# Swapping side chains on a minibinder for PTS sugar transporter subunit IIA

Our target is PTS sugar transporter subunit IIA from a Planctomycetota bacterium.

Target sequence: MNKSLIERAVVLPALLAEQKREAFAEVLDALLAAGAISPKTRKQALTQMLAREELGSTGLGNGVAVPHVKEADVEEVVLALAVSQAGLAFDAIDGRPVHTMFVVLGQKGAAPEEHLQVLRWVSELARNPDFRRFARSAGSADKLRELLLEMTTPHGR

Starting binder: MSFGNAFFEELYELDEVKEILEDVLTDILDPNNPDYPKDPEERYEFLKRMKKQAKKSLKKAKNPKVKDVIKKMIKEVEKQLKEAEEELGQ

Here is the predicted structure of the unmutated complex.
């Protein structure tokens, strides 16, 4: 997993939104405010994410979702990690609400293996009960980022 | 280029995605998973909900590999539902 991607990630430890659509908008607004995406990309990405969810959920189960746009207008892959204390209705495969959301905006023309690496990494975190628990209890952006960096080291604690 | 494709549909032409999906689903249904319901009545309701959601996903799936994974999951959920019913119906 690319450490630079994690270090550039925007993290939201406590989403205000209580609905999926508003949660996508809240995350994209944070990405815009951080300078990770342009206003044009923000508008396009919201439309792309909503259209994707209309045809099928990105909720993996275990309270984790990976909403993403495969070919966004970005110079390099963009990652956001957002935590919902209340949980979001996502139509996830196990019928559970989503508490941890990984938003991924993929660069146009990226190789399929790059996209697959991100998905595999998210799925490993989703299967880690310590990650699921600690992400929800982080309480601050600094602690949530620290958790994310710890879980992406070669040791995989 | 359609942005409306389901996450799983878009990626399922790769064998590695099939394995990733199978691993996540196996973890969800593993009794050793801390989030797996220990109480038989809670487990029964969880498995019922999961079966309902899995059937919705199967109807939407276009890729044969995705359909196969979901069908296997539904069979495993049905097996675990029967076990939960036996615990409740003693």
């Amino acid at each position: 997993m690319n450490k630079s991607l994690i270090e550039r990630a925007v993290v939201l430890p406590a989403l205000l939104a209580e609905q999926k659509r508003e949660a996508f908008a809240e995350v994209l607004d944070a990405l815009l405010a951080a300078g990770a995406i342009s206003p044009k990309t923000r508008k396009q990405a919201l439309t792309q994410m909503l259209a994707r969810e209309e045809l099928g959920s990105t909720g993996l189960g275990n309270g984790v979702a990976v909403p993403h746009v495969k070919e966004a207008d970005v110079e390099e892959v963009v990652l956001a990690l957002a935590v919902s204390q209340a949980g979001l209705a996502f139509d996830a495969i196990d019928g559970r609400p989503v508490h941890t959301m990984f938003v991924v905006l993929g660069q146009k023309g990226a190789a399929p293996e790059e996209h697959l690496q991100v998905l595999r990494w998210v799925s490993e975190l989703a299967r880690n009960p310590d990650f699921r628990r600690f992400a929800r209890s982080a309480g601050s952006a600094d602690k949530l980022r620290e958790l994310l960096l710890e879980m992406t080291t070669p040791h995989g604690r | 280029m359609s942005f409306g494709n389901a996450f799983f549909e878009e990626l399922y032409e790769l064998d590695e995605v099939k394995e990733i999906l199978e691993d996540v689903l196996t973890d969800i249904l593993d009794p050793n998973n801390p989030d797996y319901p220990k109480d038989p009545e809670e487990r029964y309701e969880f498995l019922k909900r999961m079966k309902k959601q899995a059937k919705k996903s199967l109807k939407k799936a276009k890729n044969p590999k995705v359909k196969d994974v979901i069908k296997k999951m539904i069979k495993e959920v049905e097996k675990q539902l029967k076990e939960a019913e036996e615990e409740l119906g003693q």

Every structure and binding effect here is computed rather than measured, and could be mistaken.

## N5S, F7W, V24A and M73F

The first trial makes N5S, F7W, V24A and M73F, and predicted affinity falls sharply against the starting binder, our parent. The binder shifts. Its Phe7 lies against the target's Val66, His68 and Leu119, but tryptophan finds no lasting partner, and neither does Ser5. Ala24 trades the target's Ser123 and Arg127 for Leu60, while Phe73 only grazes the target's Ile93. We can't single out one swap.

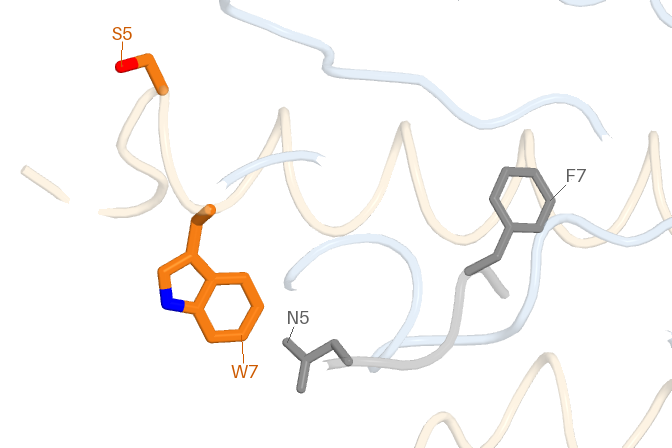
F7W and N5S, with the old binder laid onto the new pose, old side chains gray and new ones orange; target residues, blue in these close-ups, are too distant to appear. These views use one predicted model apiece and draw its polar contacts as dashes; the text counts only contacts that most of the models share.

## M1R, D35Q, P37W and F46W

Carrying M1R, D35Q, P37W and F46W, the binder is predicted to bind far worse than the parent. Its Asp35 pairs with the target's Arg132 and makes a backbone hydrogen bond to Arg96; neutral glutamine keeps neither. In a shifted pose, Arg1 reaches the target's Glu54 and Trp46 moves from its Arg96 to Asp94, apparently too little compensation.

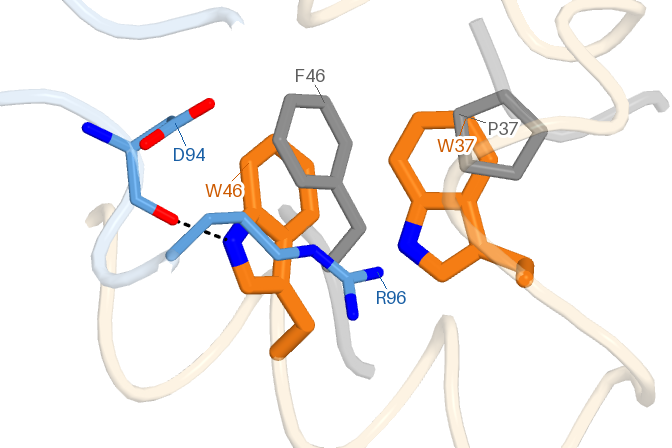
F46W and P37W beside the target's Asp94 and Arg96.

## F7W and D23G

Introducing F7W and D23G lowers predicted affinity. This time Trp7 keeps phenylalanine's partners and adds the target's Leu60. But Gly23, in the binder's first helix, scarcely reaches the target's Arg127, where aspartate rested. Glycine also tends to destabilize helices, so it is a plausible suspect.

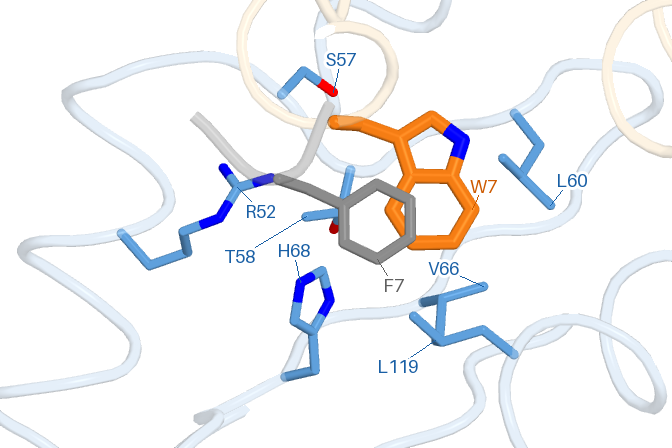
F7W among target residues including Leu60, Val66, His68 and Leu119.

## F7W and L11D

Now we have F7W with L11D, and predicted affinity holds about level. Binder position 11 gives up leucine's contact with the target's His115 for a salt bridge to Lys70. Trp7 touches the target's Leu60 and Leu119 but loses Val66 and His68. Gains and losses may cancel, and we keep the parent.

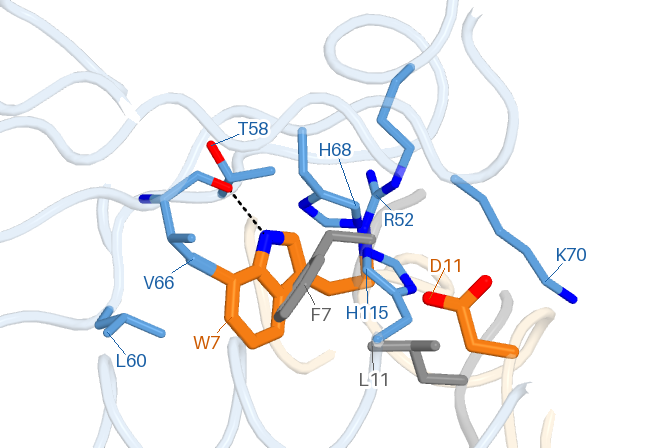
F7W and L11D near the target's Leu60, His68, Lys70 and His115.

## G4D, L11H, I28Y and M73F

With G4D, L11H, I28Y and M73F, the binder is expected to bind far worse. No reliable placement emerges, so we have no new contacts to read. In the parent, Ile28 sits against the target's Gly61 and Asp94. Tyrosine might crowd that spot, but that is a guess.

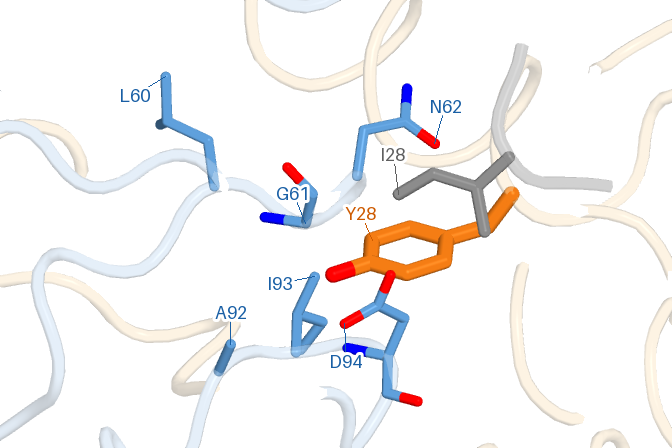
I28Y, with the variant laid onto the parent's pose, near the target's Gly61, Asn62 and Asp94.

## V17I and N33Y

Introducing V17I and N33Y greatly reduces predicted affinity. Locally, Tyr33 looks attractive: it keeps asparagine's hydrogen bond to the target's Arg132, adds another to the backbone of Arg127 and leans on Pro129. Yet Ile17 loses valine's contact with the target's Leu119, and binder Asp27 loses its bond to the target's Asn62. Perhaps the loop's gain comes at the first helix's expense.

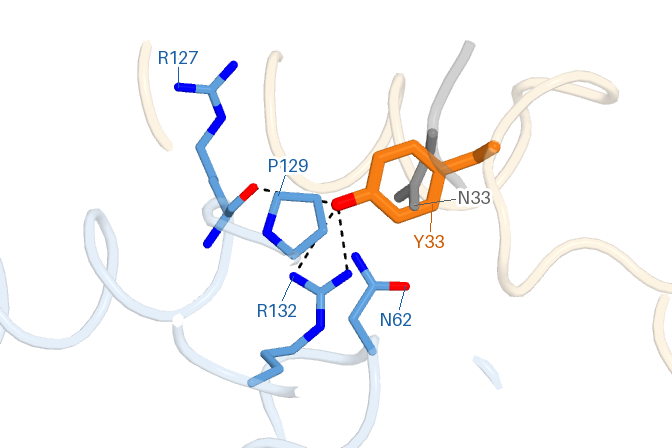
N33Y with the target's Asn62, Arg127, Pro129 and Arg132.

## F8W, E10K, I20L and F46Y

This trial combines F8W, E10K, I20L and F46Y, and predicted affinity drops steeply. The model cannot place the binder with confidence. Lysine puts a positive charge where binder Glu10 paired with the target's Arg52, which could be repulsive. The other swaps alter packing against the target's Leu60, Leu119, Arg120 and Arg96, so the cause stays open.

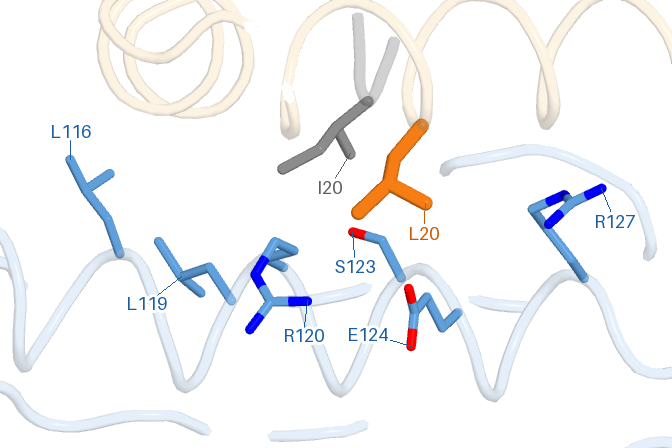
I20L near the target's Leu116, Leu119, Arg120 and Ser123.

## E9D, L11D, E13N and Q53N

Carrying E9D, L11D, E13N and Q53N, the binder is predicted to bind better than the parent. The pose shifts, and look at the charges. Glu9 had no steady partner, but Asp9 bridges the target's Arg52 and Lys70. Asp11 also pairs with that lysine, while Asn13 just brushes the target's Leu116.

In the second helix, the shorter Asn53 hydrogen-bonds to the backbone of the target's Ile93, where glutamine reached that of Asp91. The binder's Met1 and Phe3 settle on this same target loop. Matching acids to a basic patch probably helps, though L11D brought no net gain alongside F7W. All four swaps pass into the new parent.

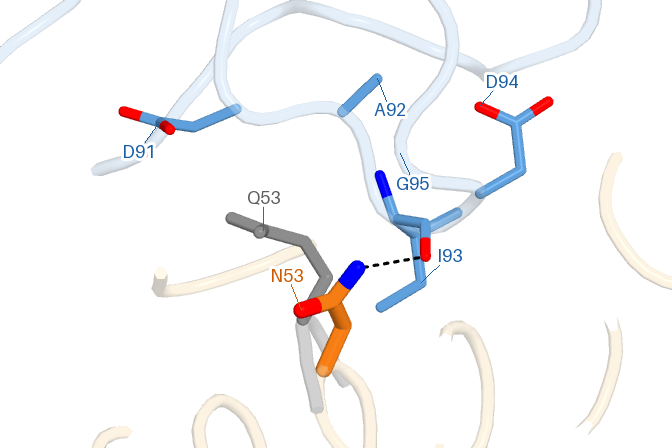
Q53N against the target's loop from Asp91 to Gly95.

## F3W, F8Y, N13W and E16H

Introducing F3W, F8Y, N13W and E16H cuts predicted affinity sharply. Trp13 spreads over the target's Lys70, His115, Leu116 and Leu119, but the binder moves. Trp3 leaves the target's Ile93, Tyr8 contributes little contact, and His16 lacks glutamate's salt bridge to the target's Arg120. The added bulk may displace the binder's N-terminal loop.

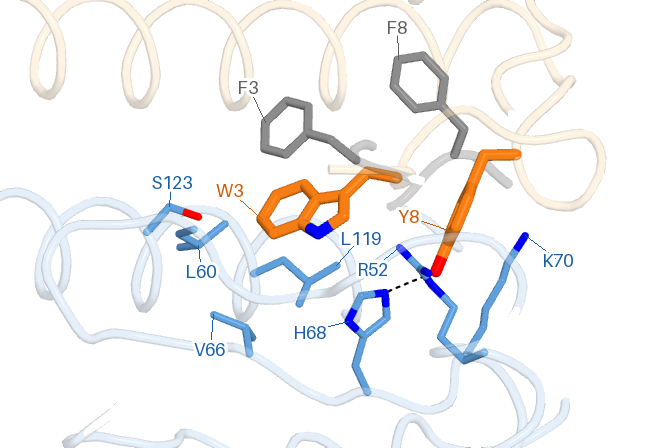
F3W and F8Y, with the old binder laid onto the new pose, near the target's Arg52, Leu60 and Lys70.

## D35S and M73R

Next come D35S and M73R, and predicted affinity is much lower. Ser35 keeps the backbone bond to the target's Arg96, but offers Arg132 only a hydrogen bond in place of a salt bridge. Arg73 abandons the target's Ile93, a nonpolar side chain better matched by methionine. Either loss could matter.

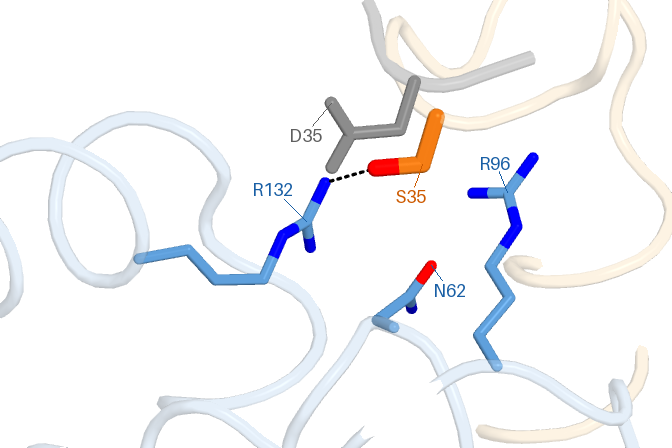
D35S with the target's Asn62, Arg96 and Arg132.

## M1Q and E16V

With M1Q and E16V, the binder is expected to bind much like the parent, which stays. Gln1 moves from the target's Asp91, Ala92 and Ile93 to Gly56. Val16 still touches the target's Leu116 but loses the salt bridge to Arg120, suggesting that this charge pair is dispensable.

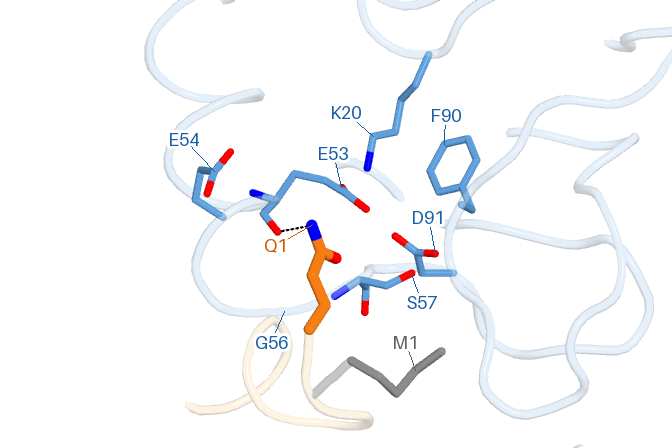
M1Q near the target's Glu53, Glu54, Gly56 and Asp91.

## E16I and V24A

Introducing E16I and V24A raises predicted affinity. Ile16 gives up the salt bridge but lies against both Leu116 and Arg120 of the target; remember that arginine has a greasy stem. Ala24 keeps the target's Leu60 and releases Arg127, while binder Ile20 now reaches that leucine too. The smaller side chain may let the helix settle in this pose, although V24A also appeared in our unfavorable first trial. Neither swap is tested alone, and both join the parent.

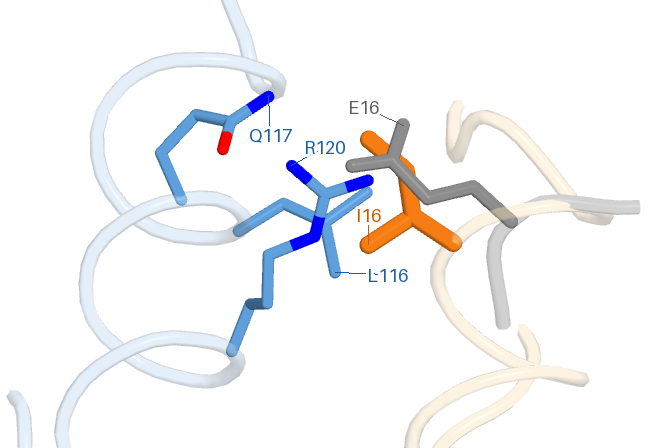
E16I beside the target's Leu116, Gln117 and Arg120.

## G4L and D23G

Here we take G4L and D23G, and predicted affinity declines steeply. Gly23 makes a backbone hydrogen bond to the target's Arg127 but forfeits aspartate's salt bridge. Leu4 finds no steady partner, and binder Met1 comes off the target's Asp91, Ala92 and Ile93. Both trials containing D23G lose ground, which suggests the aspartate is useful.

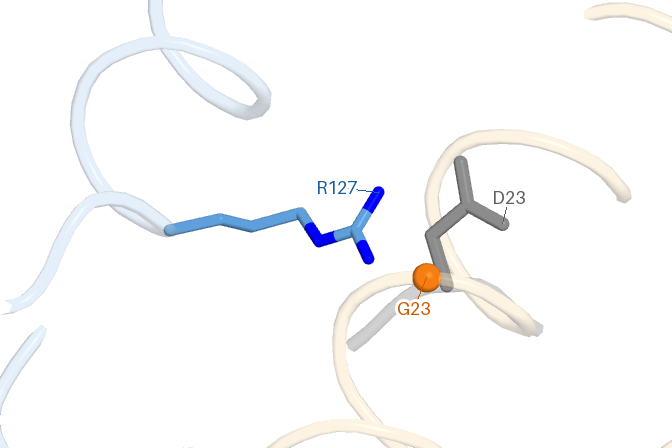
D23G facing the target's Arg127.

## F7Y, N13H, I28L and Y36F

Carrying F7Y, N13H, I28L and Y36F, the binder is predicted to bind far worse. Phe7 nestles among the target's Thr58, Leu60, Val66 and His68, and tyrosine holds none of them, perhaps because its hydroxyl is costly to bury. His13 gains the target's Lys70 and Pro112, Leu28 adds its Asn62, and Phe36 loses a faint touch on its Arg96. Extra contacts, again, are no guarantee.

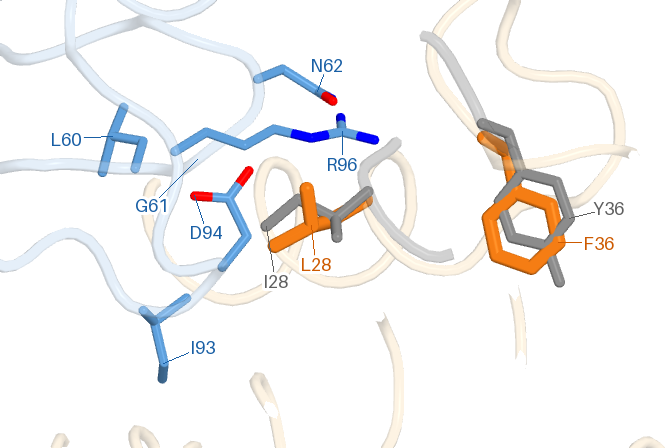
I28L and Y36F near the target's Gly61, Asn62, Asp94 and Arg96.

## F7W, F8Y, E41K and A61E

Introducing F7W, F8Y, E41K and A61E leaves predicted affinity about unchanged. Trp7 keeps phenylalanine's target partners, so the site seems able to take a larger ring. Tyr8, like Phe8, only skims the target's Arg52, and binder positions 41 and 61 make no steady contact before or after. The parent stays.

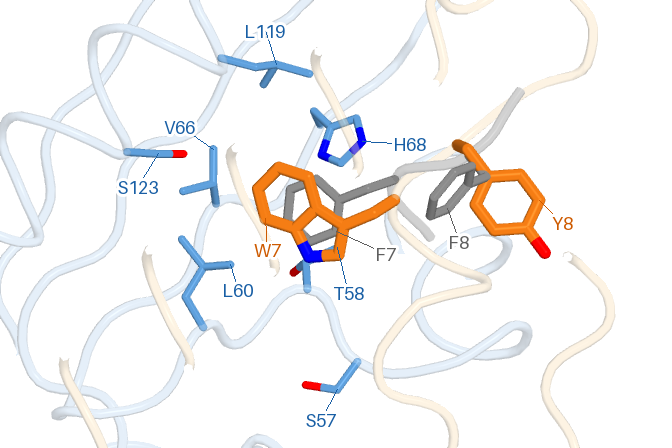
F7W and F8Y with target residues including Thr58, Leu60, Val66 and His68.

## M1Q and F7W

We pair M1Q with F7W, and predicted affinity is maintained. Gln1 leaves the target's loop around Ile93 and hovers by Glu53 and its neighbors. Trp7 exchanges the target's Thr58 for Leu119 while keeping Leu60, Val66 and His68. Both swaps look tolerable, but neither is carried forward.

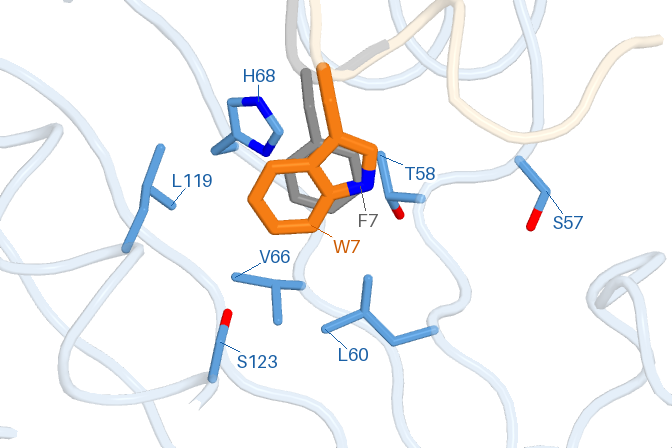
F7W among the target's Thr58, Leu60, Val66, His68 and Leu119.

## D11S and L21E

With D11S and L21E, the binder is expected to bind far worse than the parent. Ser11 still touches the target's Pro112, but its link to Lys70 becomes a hydrogen bond instead of a salt bridge. Glu21, like leucine before it, hardly meets the target's Leu60. A charge there might disturb the binder's own packing, which these contacts can't tell us.

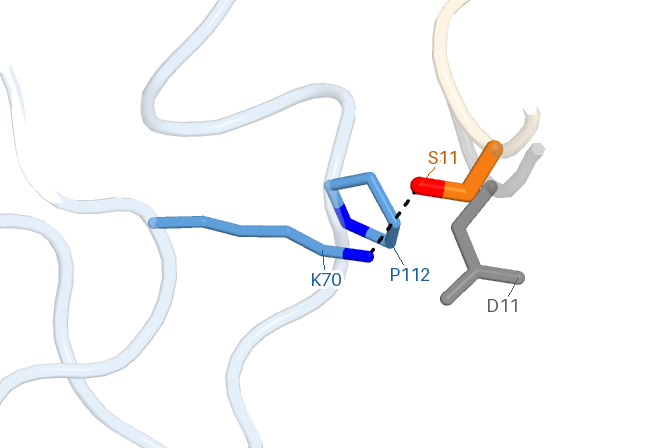
D11S with the target's Lys70 and Pro112.

## What this target wants from a binder

The best design carries E9D, L11D, E13N, E16I, V24A and Q53N. It is predicted to bind far better than the starting binder, with a confidently modelled interface.

Its sequence: MSFGNAFFDEDYNLDIVKEILEDALTDILDPNNPDYPKDPEERYEFLKRMKKNAKKSLKKAKNPKVKDVIKKMIKEVEKQLKEAEEELGQ

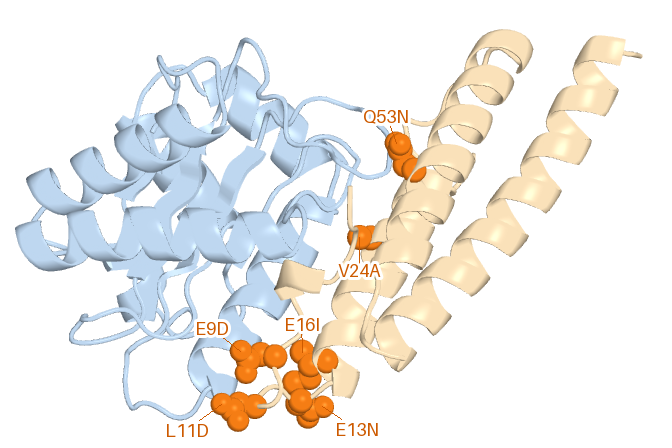
The whole final complex, target pale blue and binder pale orange, with side chains that differ from the start as orange spheres.

So what do the predictions favor? First, acids facing the target's basic residues: binder Asp9 at Arg52 and Lys70, Asp11 at Lys70, Asp23 and Asp27 at Arg127, and Asp35 at Arg132.

Second, they favor nonpolar side chains of fitting size. Binder position 7 takes phenylalanine, or often tryptophan, against the target's Leu60, Val66 and His68. Along the first helix, Ile16 and Ile20 cover the target's Leu116, Leu119 and Arg120, little Ala24 meets its Leu60, and Ile28 meets its Gly61 and Asp94. The target's Ile93 gathers the binder's Phe3, Met50 and Met73, with Asn53 bonding to its backbone.

Finally, the predictions discourage removing the acids at binder positions 11, 23 and 35, replacing Gly4, Ile28, Phe46 or Met73 with the residues tried, and putting tyrosine at 7 or a ring at 13. Those swaps all came with others, so treat each warning as provisional.